# A minibinder for a Nonomuraea YbaB/EbfC family nucleoid-associated protein

Target sequence: MAERERRTGDPELDRLMTEFQANSQEFAGVMAEIGDVVGQAAGADDKIRVRVSASGQLLGLRIDPRAMRLGSQELAETIVELSRRATEDAARRTMELTRPYLETDSR

Starting binder sequence: MSEPGGGFSPEVERILIIMLEMLARQMEEVEREITGSDLDEEVKEELKSELEEKYELPVSLFKSIIQ

Predicted complex (target, then binder):
């Protein structure tokens, strides 16, 4: 059930308010979707998995105990490379969310 | 010392800023219509406050994204 509309006595003003509210809600939705983006990458036979945010912030790191056989140096190098790949994955997902706004009539 | 390596895509950030600028221009247009209307001053104040509240939501979400 829609909320009771505010009556201003000016139909054009009512329309402008409604259009602004709709556009604001749509853009907030896009921002929220981008904020929920998780980029991922896996390596070492899927025994190491990295998750990052759209800005590349580390959100999660999963290491199967069997991957510890790599030794500390190779493990660290693998995690760094997976972080780079996960960040690229996040960037692709984020770009996909914004592409409709590059081609659509923004009105 | 190194440059920040990872981070939010500059191309996407530019698109989001353009979207926010569009909203800001729209808000300013509506505020001008409110100001020029015959509405009571109390109603004008309420409508402008409502606009600002609606605008702040996508702005705050954008800020949380680029941090």
């Amino acid at each position: 059930m829609a909320e009771r509309e505010r009556r201003t006595g000016d139909p054009e003003l009512d329309r402008l308010m409604t259009e602004f509210q709709a556009n604001s809600q749509e853009f907030a939705g896009v921002m929220a979707e981008i904020g929920d983006v998780v980029g991922q990458a896996a390596g070492a036979d899927d025994k190491i998995r990295v998750r990052v945010s759209a800005s590349g912030q580390l959100l999660g790191l999963r290491i199967d105990p069997r991957a510890m056989r790599l030794g500390s140096q190779e493990l660290a190098e693998t995690i760094v490379e997976l972080s780079r790949r996960a960040t690229e994955d996040a960037a692709r997902r984020t770009m996909e969310l914004t592409r409709p706004y590059l081609e659509t009539d923004s009105r | 010392m190194s440059e920040p390596g990872g981070g939010f895509s500059p191309e996407v950030e530019r698109i989001l800023i353009i979207m926010l600028e569009m909203l800001a221009r729209q808000m300013e247009e509506v505020e001008r219509e409110i100001t020029g209307s015959d509405l009571d001053e109390e109603v004008k104040e309420e409508l402008k406050s409502e606009l600002e509240e609606k605008y702040e939501l996508p702005v705050s979400l954008f800020k949380s994204i680029i941090q």

All structures and changes in binding described here were predicted, not measured.

## Along the binder's two helices

The first mutation was R32A, in binder helix 1, where the arginine had no steady contact with the target. Predicted binding stayed put, and the starting design was kept. Alanine made no steady contact either, so this side chain seemed dispensable. Elsewhere, binder Q67 gained a backbone hydrogen bond to target Q57.

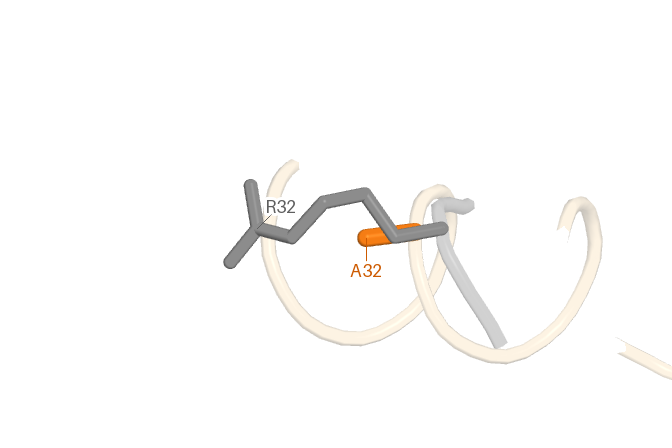
R32A, with the old side chain gray and the new one orange; target residues, blue in these close-ups, are too distant to appear here. Dashes in these pictures mark polar contacts in a single prediction; the text counts only contacts that most of the models share.

E11V replaced a helix 1 glutamate that lay against target M95. Per the model, it probably did not alter affinity, and it was not kept. Valine also rested on M95, suggesting that this contact needed only a few side-chain carbons rather than a charge.

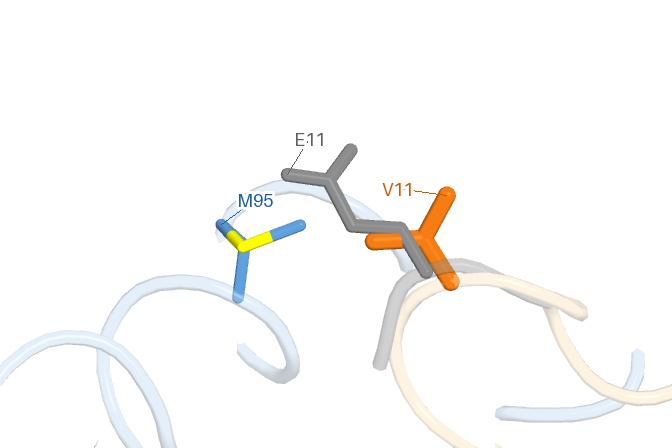
E11V beside target M95.

I65L changed a helix 2 isoleucine that packed against target M31 and I34. The variant's affinity was estimated to be close to that of the starting design, which remained in place. Leucine met the same residues, so this hydrophobic patch appeared indifferent to where the side chain branched.

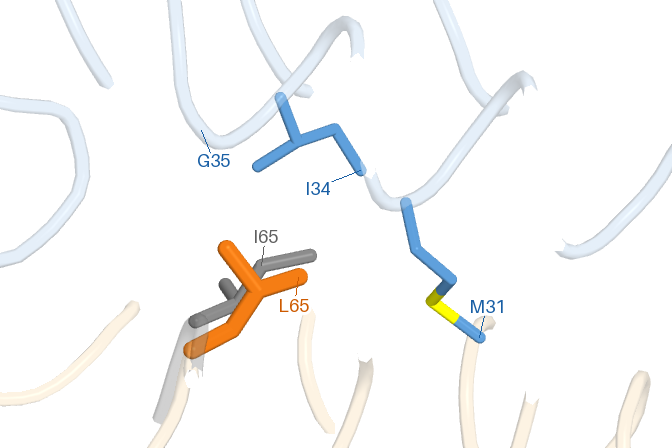
I65L with target M31, I34 and G35.

V12A shortened a helix 1 valine that sat against target T94 and M95. The change helped predicted binding and was carried forward. Alanine only grazed T94, M95 and T98 of the target, and binder Y55 lost contact with target F20. Added contact therefore did not explain the gain. One possibility was that valine had been too bulky for the helices to settle comfortably together.

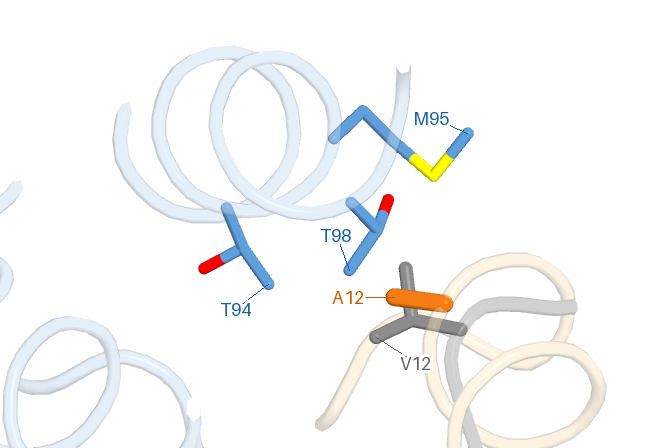
V12A facing target T94, M95 and T98.

## Around target R6 and the binder's N-terminal loop

E46H was made on the V12A design, where this helix 2 glutamate only brushed target R6. Predicted target engagement was comparable to that of the best design so far, and the mutation was dropped. Histidine found no steady partner. The glutamate's negative charge suited an arginine, but such a glancing contact probably contributed little.

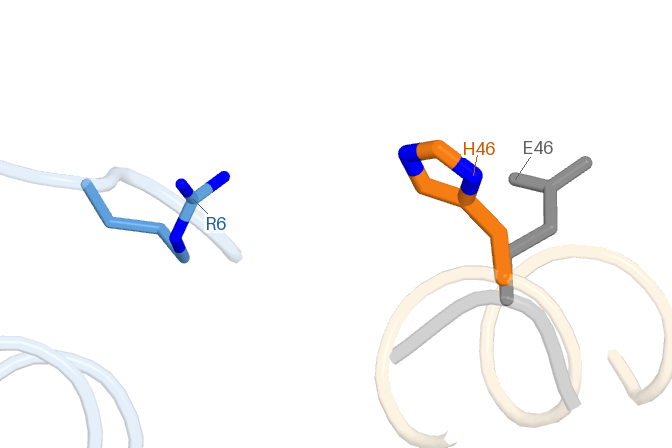
E46H near target R6.

E50M, a helical turn further on, replaced a glutamate in faint contact with target R6 and M17. The model classed it as affinity-neutral, and it was not retained. Methionine skimmed those residues and target R4, apparently without burying enough of its hydrophobic surface to matter.

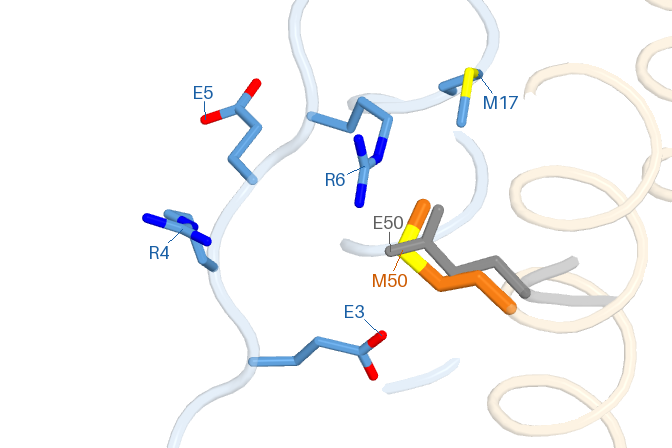
E50M with target R4, R6, M17 and nearby residues.

G6A added a methyl group to the binder's N-terminal loop, where the glycine lightly touched target S55. Computed binding held level, so glycine stayed. Alanine touched S55 just as lightly, and the loop did not seem to need glycine's flexibility at this position.

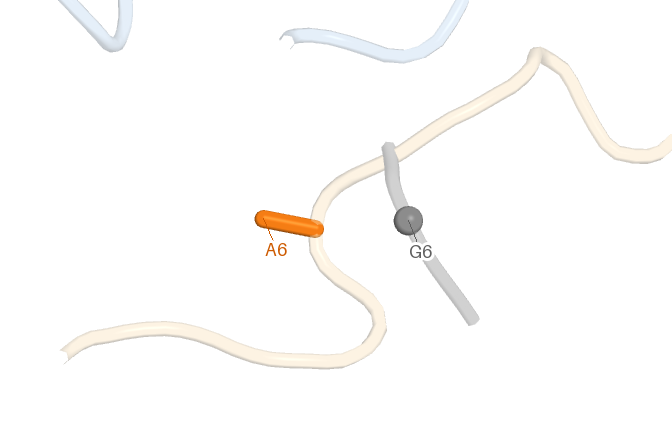
G6A, with the old binder laid onto the new pose and no target residue close enough to draw.

S9D changed the loop serine just before helix 1, which grazed target A54, A91 and M95. According to the model, affinity was probably unaltered, and the mutation was set aside. Aspartate settled against target A91, and binder I15 picked up target M95. Both serine and aspartate commonly cap the start of a helix, which may have made them interchangeable.

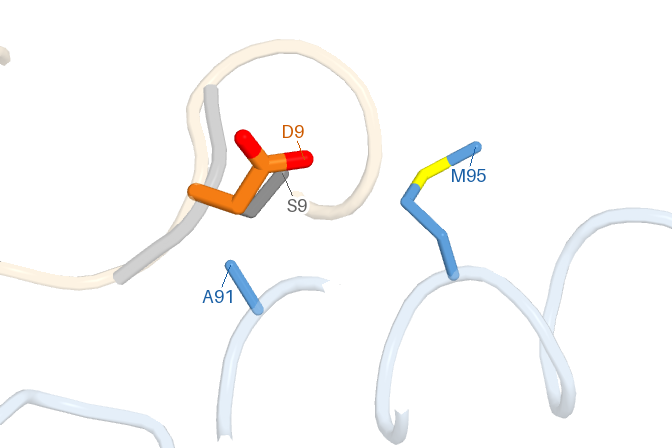
S9D beside target A91 and M95.

## Facing the target's F20 to I34 stretch

P58L replaced a proline within binder helix 2 that rested on target F27 and A28. The variant's affinity was estimated to be higher than that of the best design so far, and P58L joined V12A in all later variants. Leucine kept those contacts and also reached target S24. It probably covered this largely nonpolar surface more fully, and it restored a backbone hydrogen-bond donor that proline lacks.

Helix 1 contacts shifted too. Binder A12 gained target T98, and binder I15 gained target M95 and Y101, while binder M19, L20 and L23 lost target V30, M31 and S24, respectively. The benefit may thus have involved a wider reseating.

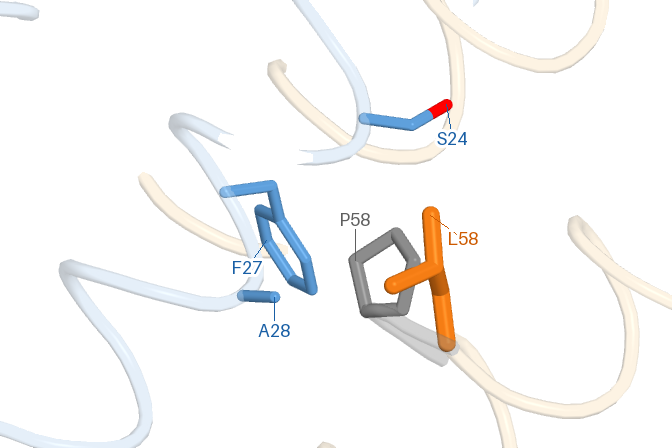
P58L against target S24, F27 and A28.

L23R put a charged residue in place of a helix 1 leucine that contacted target F20, N23 and F27. The change was neutral for predicted binding and was not adopted. Arginine lay against the polar N23 and S24, giving up both aromatic rings. Other contacts were traded: binder L58 and L61 gained target M31 and A28, respectively, while binder L16 lost target M31. The gains and losses may have cancelled.

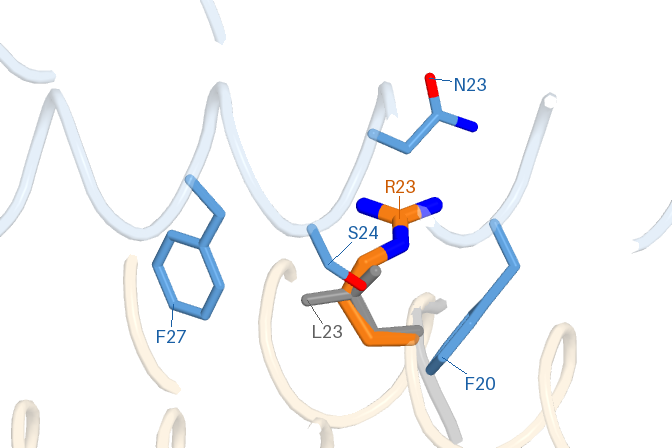
L23R among target F20, N23, S24 and F27.

I65V trimmed the binder isoleucine lying on target M31 and I34. Modelled target engagement was on a par with the best design so far, so isoleucine remained. Valine still reached both residues. Together with I65L, this suggested that any of these branched hydrophobic side chains could serve the patch.

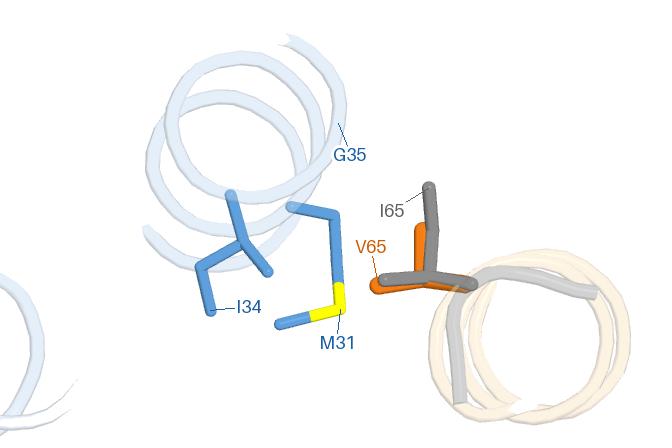
I65V with target M31, I34 and G35.

Y55F removed the hydroxyl from a helix 2 tyrosine that by then had no steady target contact. It was predicted to be affinity-neutral and was left out. Phenylalanine had no steady contact either, and binder L58 lost its hold on target A28. The hydroxyl seemed to play no part in binding.

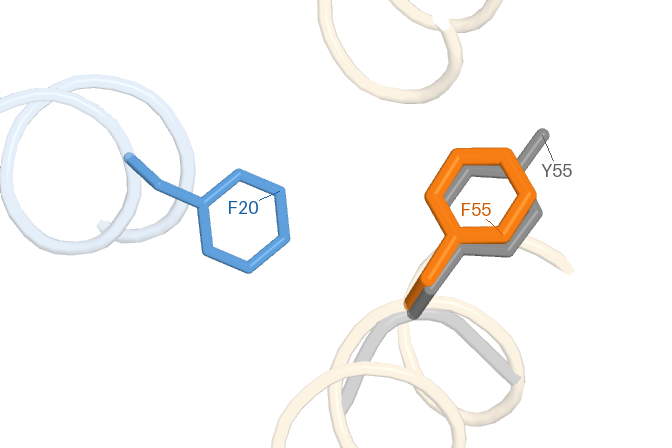
Y55F near target F20.

## Along the target's D10 to N23 stretch

E29L replaced a helix 1 glutamate that touched target L16 and sat near the like-charged target E12. Predicted binding did not move, and the mutation was not kept. Leucine removed the charge pairing but only grazed L16. Either the repulsion had been weak, as it often is in solvent, or looser packing offset the relief.

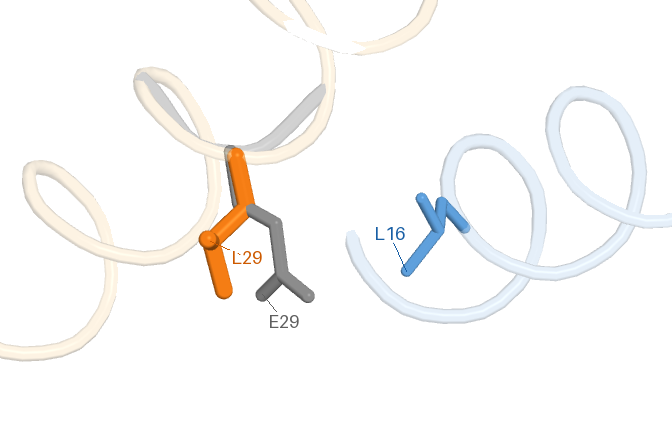
E29L beside target L16.

S37Y enlarged a serine in the loop between the binder's helices, where it was in slight contact with target D10. The model indicated that affinity probably did not change, and serine stayed. Tyrosine packed against target D10 and L13, and binder L51 gained target M17. However, binder E29 lost target L16 and binder E33 lost target E12, so the ring seemed mainly to redistribute contact along this edge.

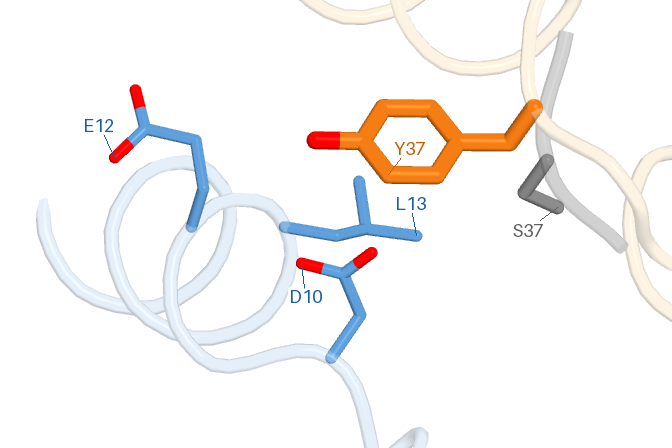
S37Y with target D10, E12 and L13.

M22H changed a helix 1 methionine with no steady target partner. Estimated affinity was close to that of the best design so far, which was retained. Histidine just reached target N23, probably too peripherally to form a useful polar interaction.

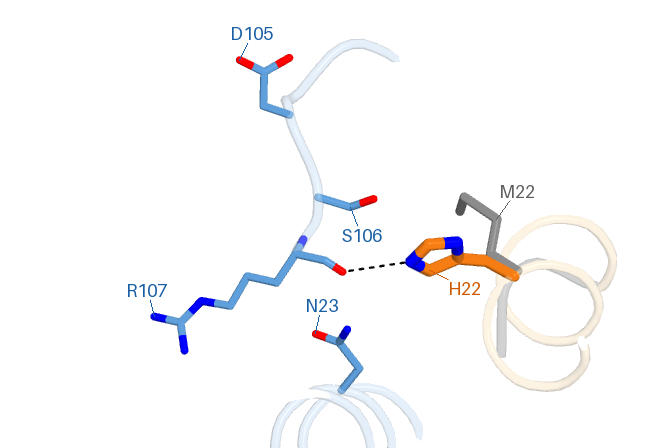
M22H near target N23, D105, S106 and R107.

L51I altered the branching of a helix 2 leucine that lay against target F20. The change was computed to be neutral for binding and was not carried forward. Isoleucine kept the contact, suggesting that either aliphatic shape suited the ring. Binder K54 lost its hydrogen bond to target Q21, with no evident net cost.

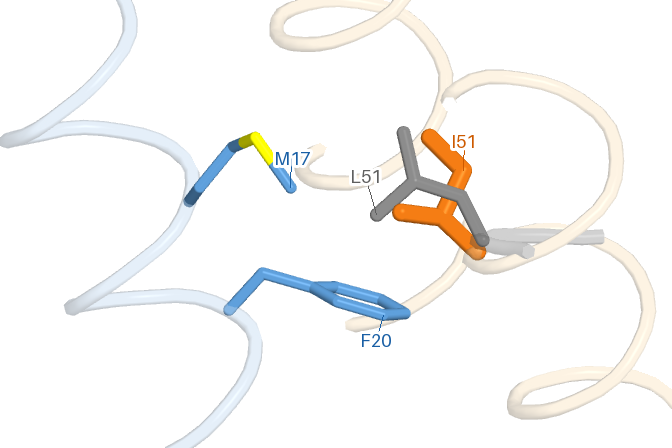
L51I with target M17 and F20.

Q26E gave a negative charge to a helix 1 glutamine that was hydrogen-bonded to target N23. Predicted engagement was comparable to that of the best design so far, and glutamine was kept. Glutamate preserved that bond, packed against target F20 and was modelled with a hydrogen bond to its backbone. The cost of stripping water from a charged group may have absorbed any benefit.

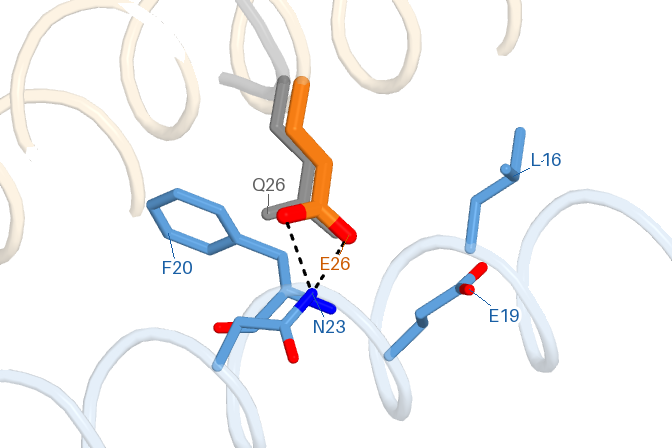
Q26E among target L16, E19, F20 and N23.

E33V replaced a helix 1 glutamate that packed against target E12, L13 and L16, close to the negatively charged target D10. The model placed it as affinity-neutral, and it was not adopted. Valine kept the leucine contacts, losing both the E12 contact and the like-charge pairing. As with E29L, removing an acid from this acidic edge brought no predicted gain.

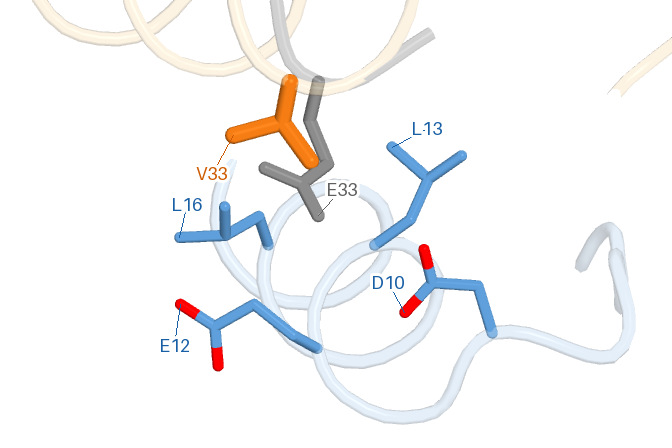
E33V with target D10, E12, L13 and L16.

## Against the target's C-terminal helix

A12F put an aromatic ring in place of the helix 1 alanine that rested on target T98. Predicted binding went down sharply, and alanine was retained. Phenylalanine contacted target I34, T94 and T98, but its binder neighbors lost ground: S9 left target A91, E11 left target M95, and L16 left target F27. Binder L61 gained target A28. The ring probably acted as a wedge. Alanine, valine and phenylalanine ranked in order of increasing size from best to worst, consistent with a tight space.

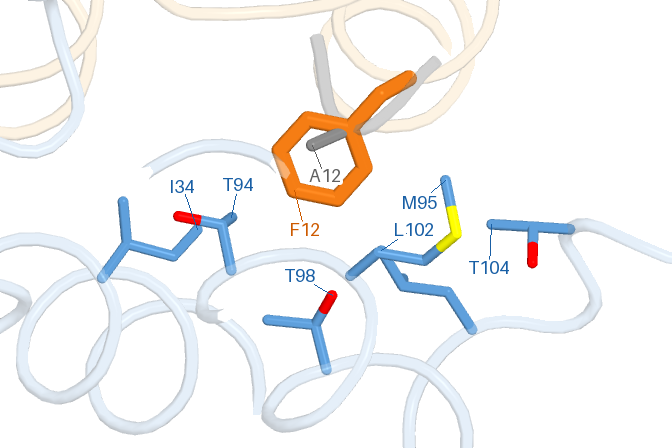
A12F with target I34, T94, M95, T98 and nearby residues.

## The resulting interface

The best design overall carried V12A and P58L. Its predicted binding was far better than that of the starting design, and its interface was modelled with confidence.

Final binder sequence: MSEPGGGFSPEAERILIIMLEMLARQMEEVEREITGSDLDEEVKEELKSELEEKYELLVSLFKSIIQ

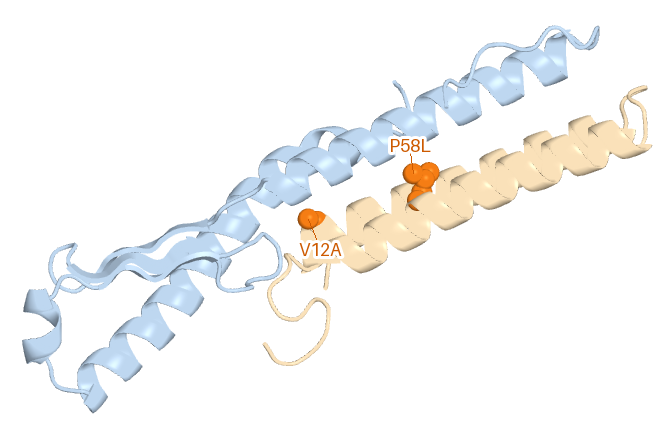
The final complex, with the target pale blue, the binder pale orange and the side chains that differ from the start as orange spheres.

The predictions favored a binder that laid hydrophobic side chains along the target's helices. Binder L16, M19, L20, L58, L61, F62 and I65 covered target F27, M31 and I34, while binder L23, M27 and L51 surrounded target F20. Binder F8 met target I34, A54 and T94, and binder I15 met target M95, T98, Y101 and L102. Binder G7 and Q67 added backbone hydrogen bonds to the target's S55 loop. Most of these positions were never varied, so their importance was inferred from contacts alone.

The clearest predicted preferences were for a small residue, alanine, at binder position 12 opposite target T98, and for leucine over proline at position 58 opposite target S24, F27 and A28. Positions 51 and 65 accepted each branched aliphatic residue tried, and position 23 tolerated arginine. Changing charges or adding contacts at the rim, near target R6, D10 and E12, made little computed difference. The main thing the predictions advised avoiding was bulk at position 12, even when it touched more of the target.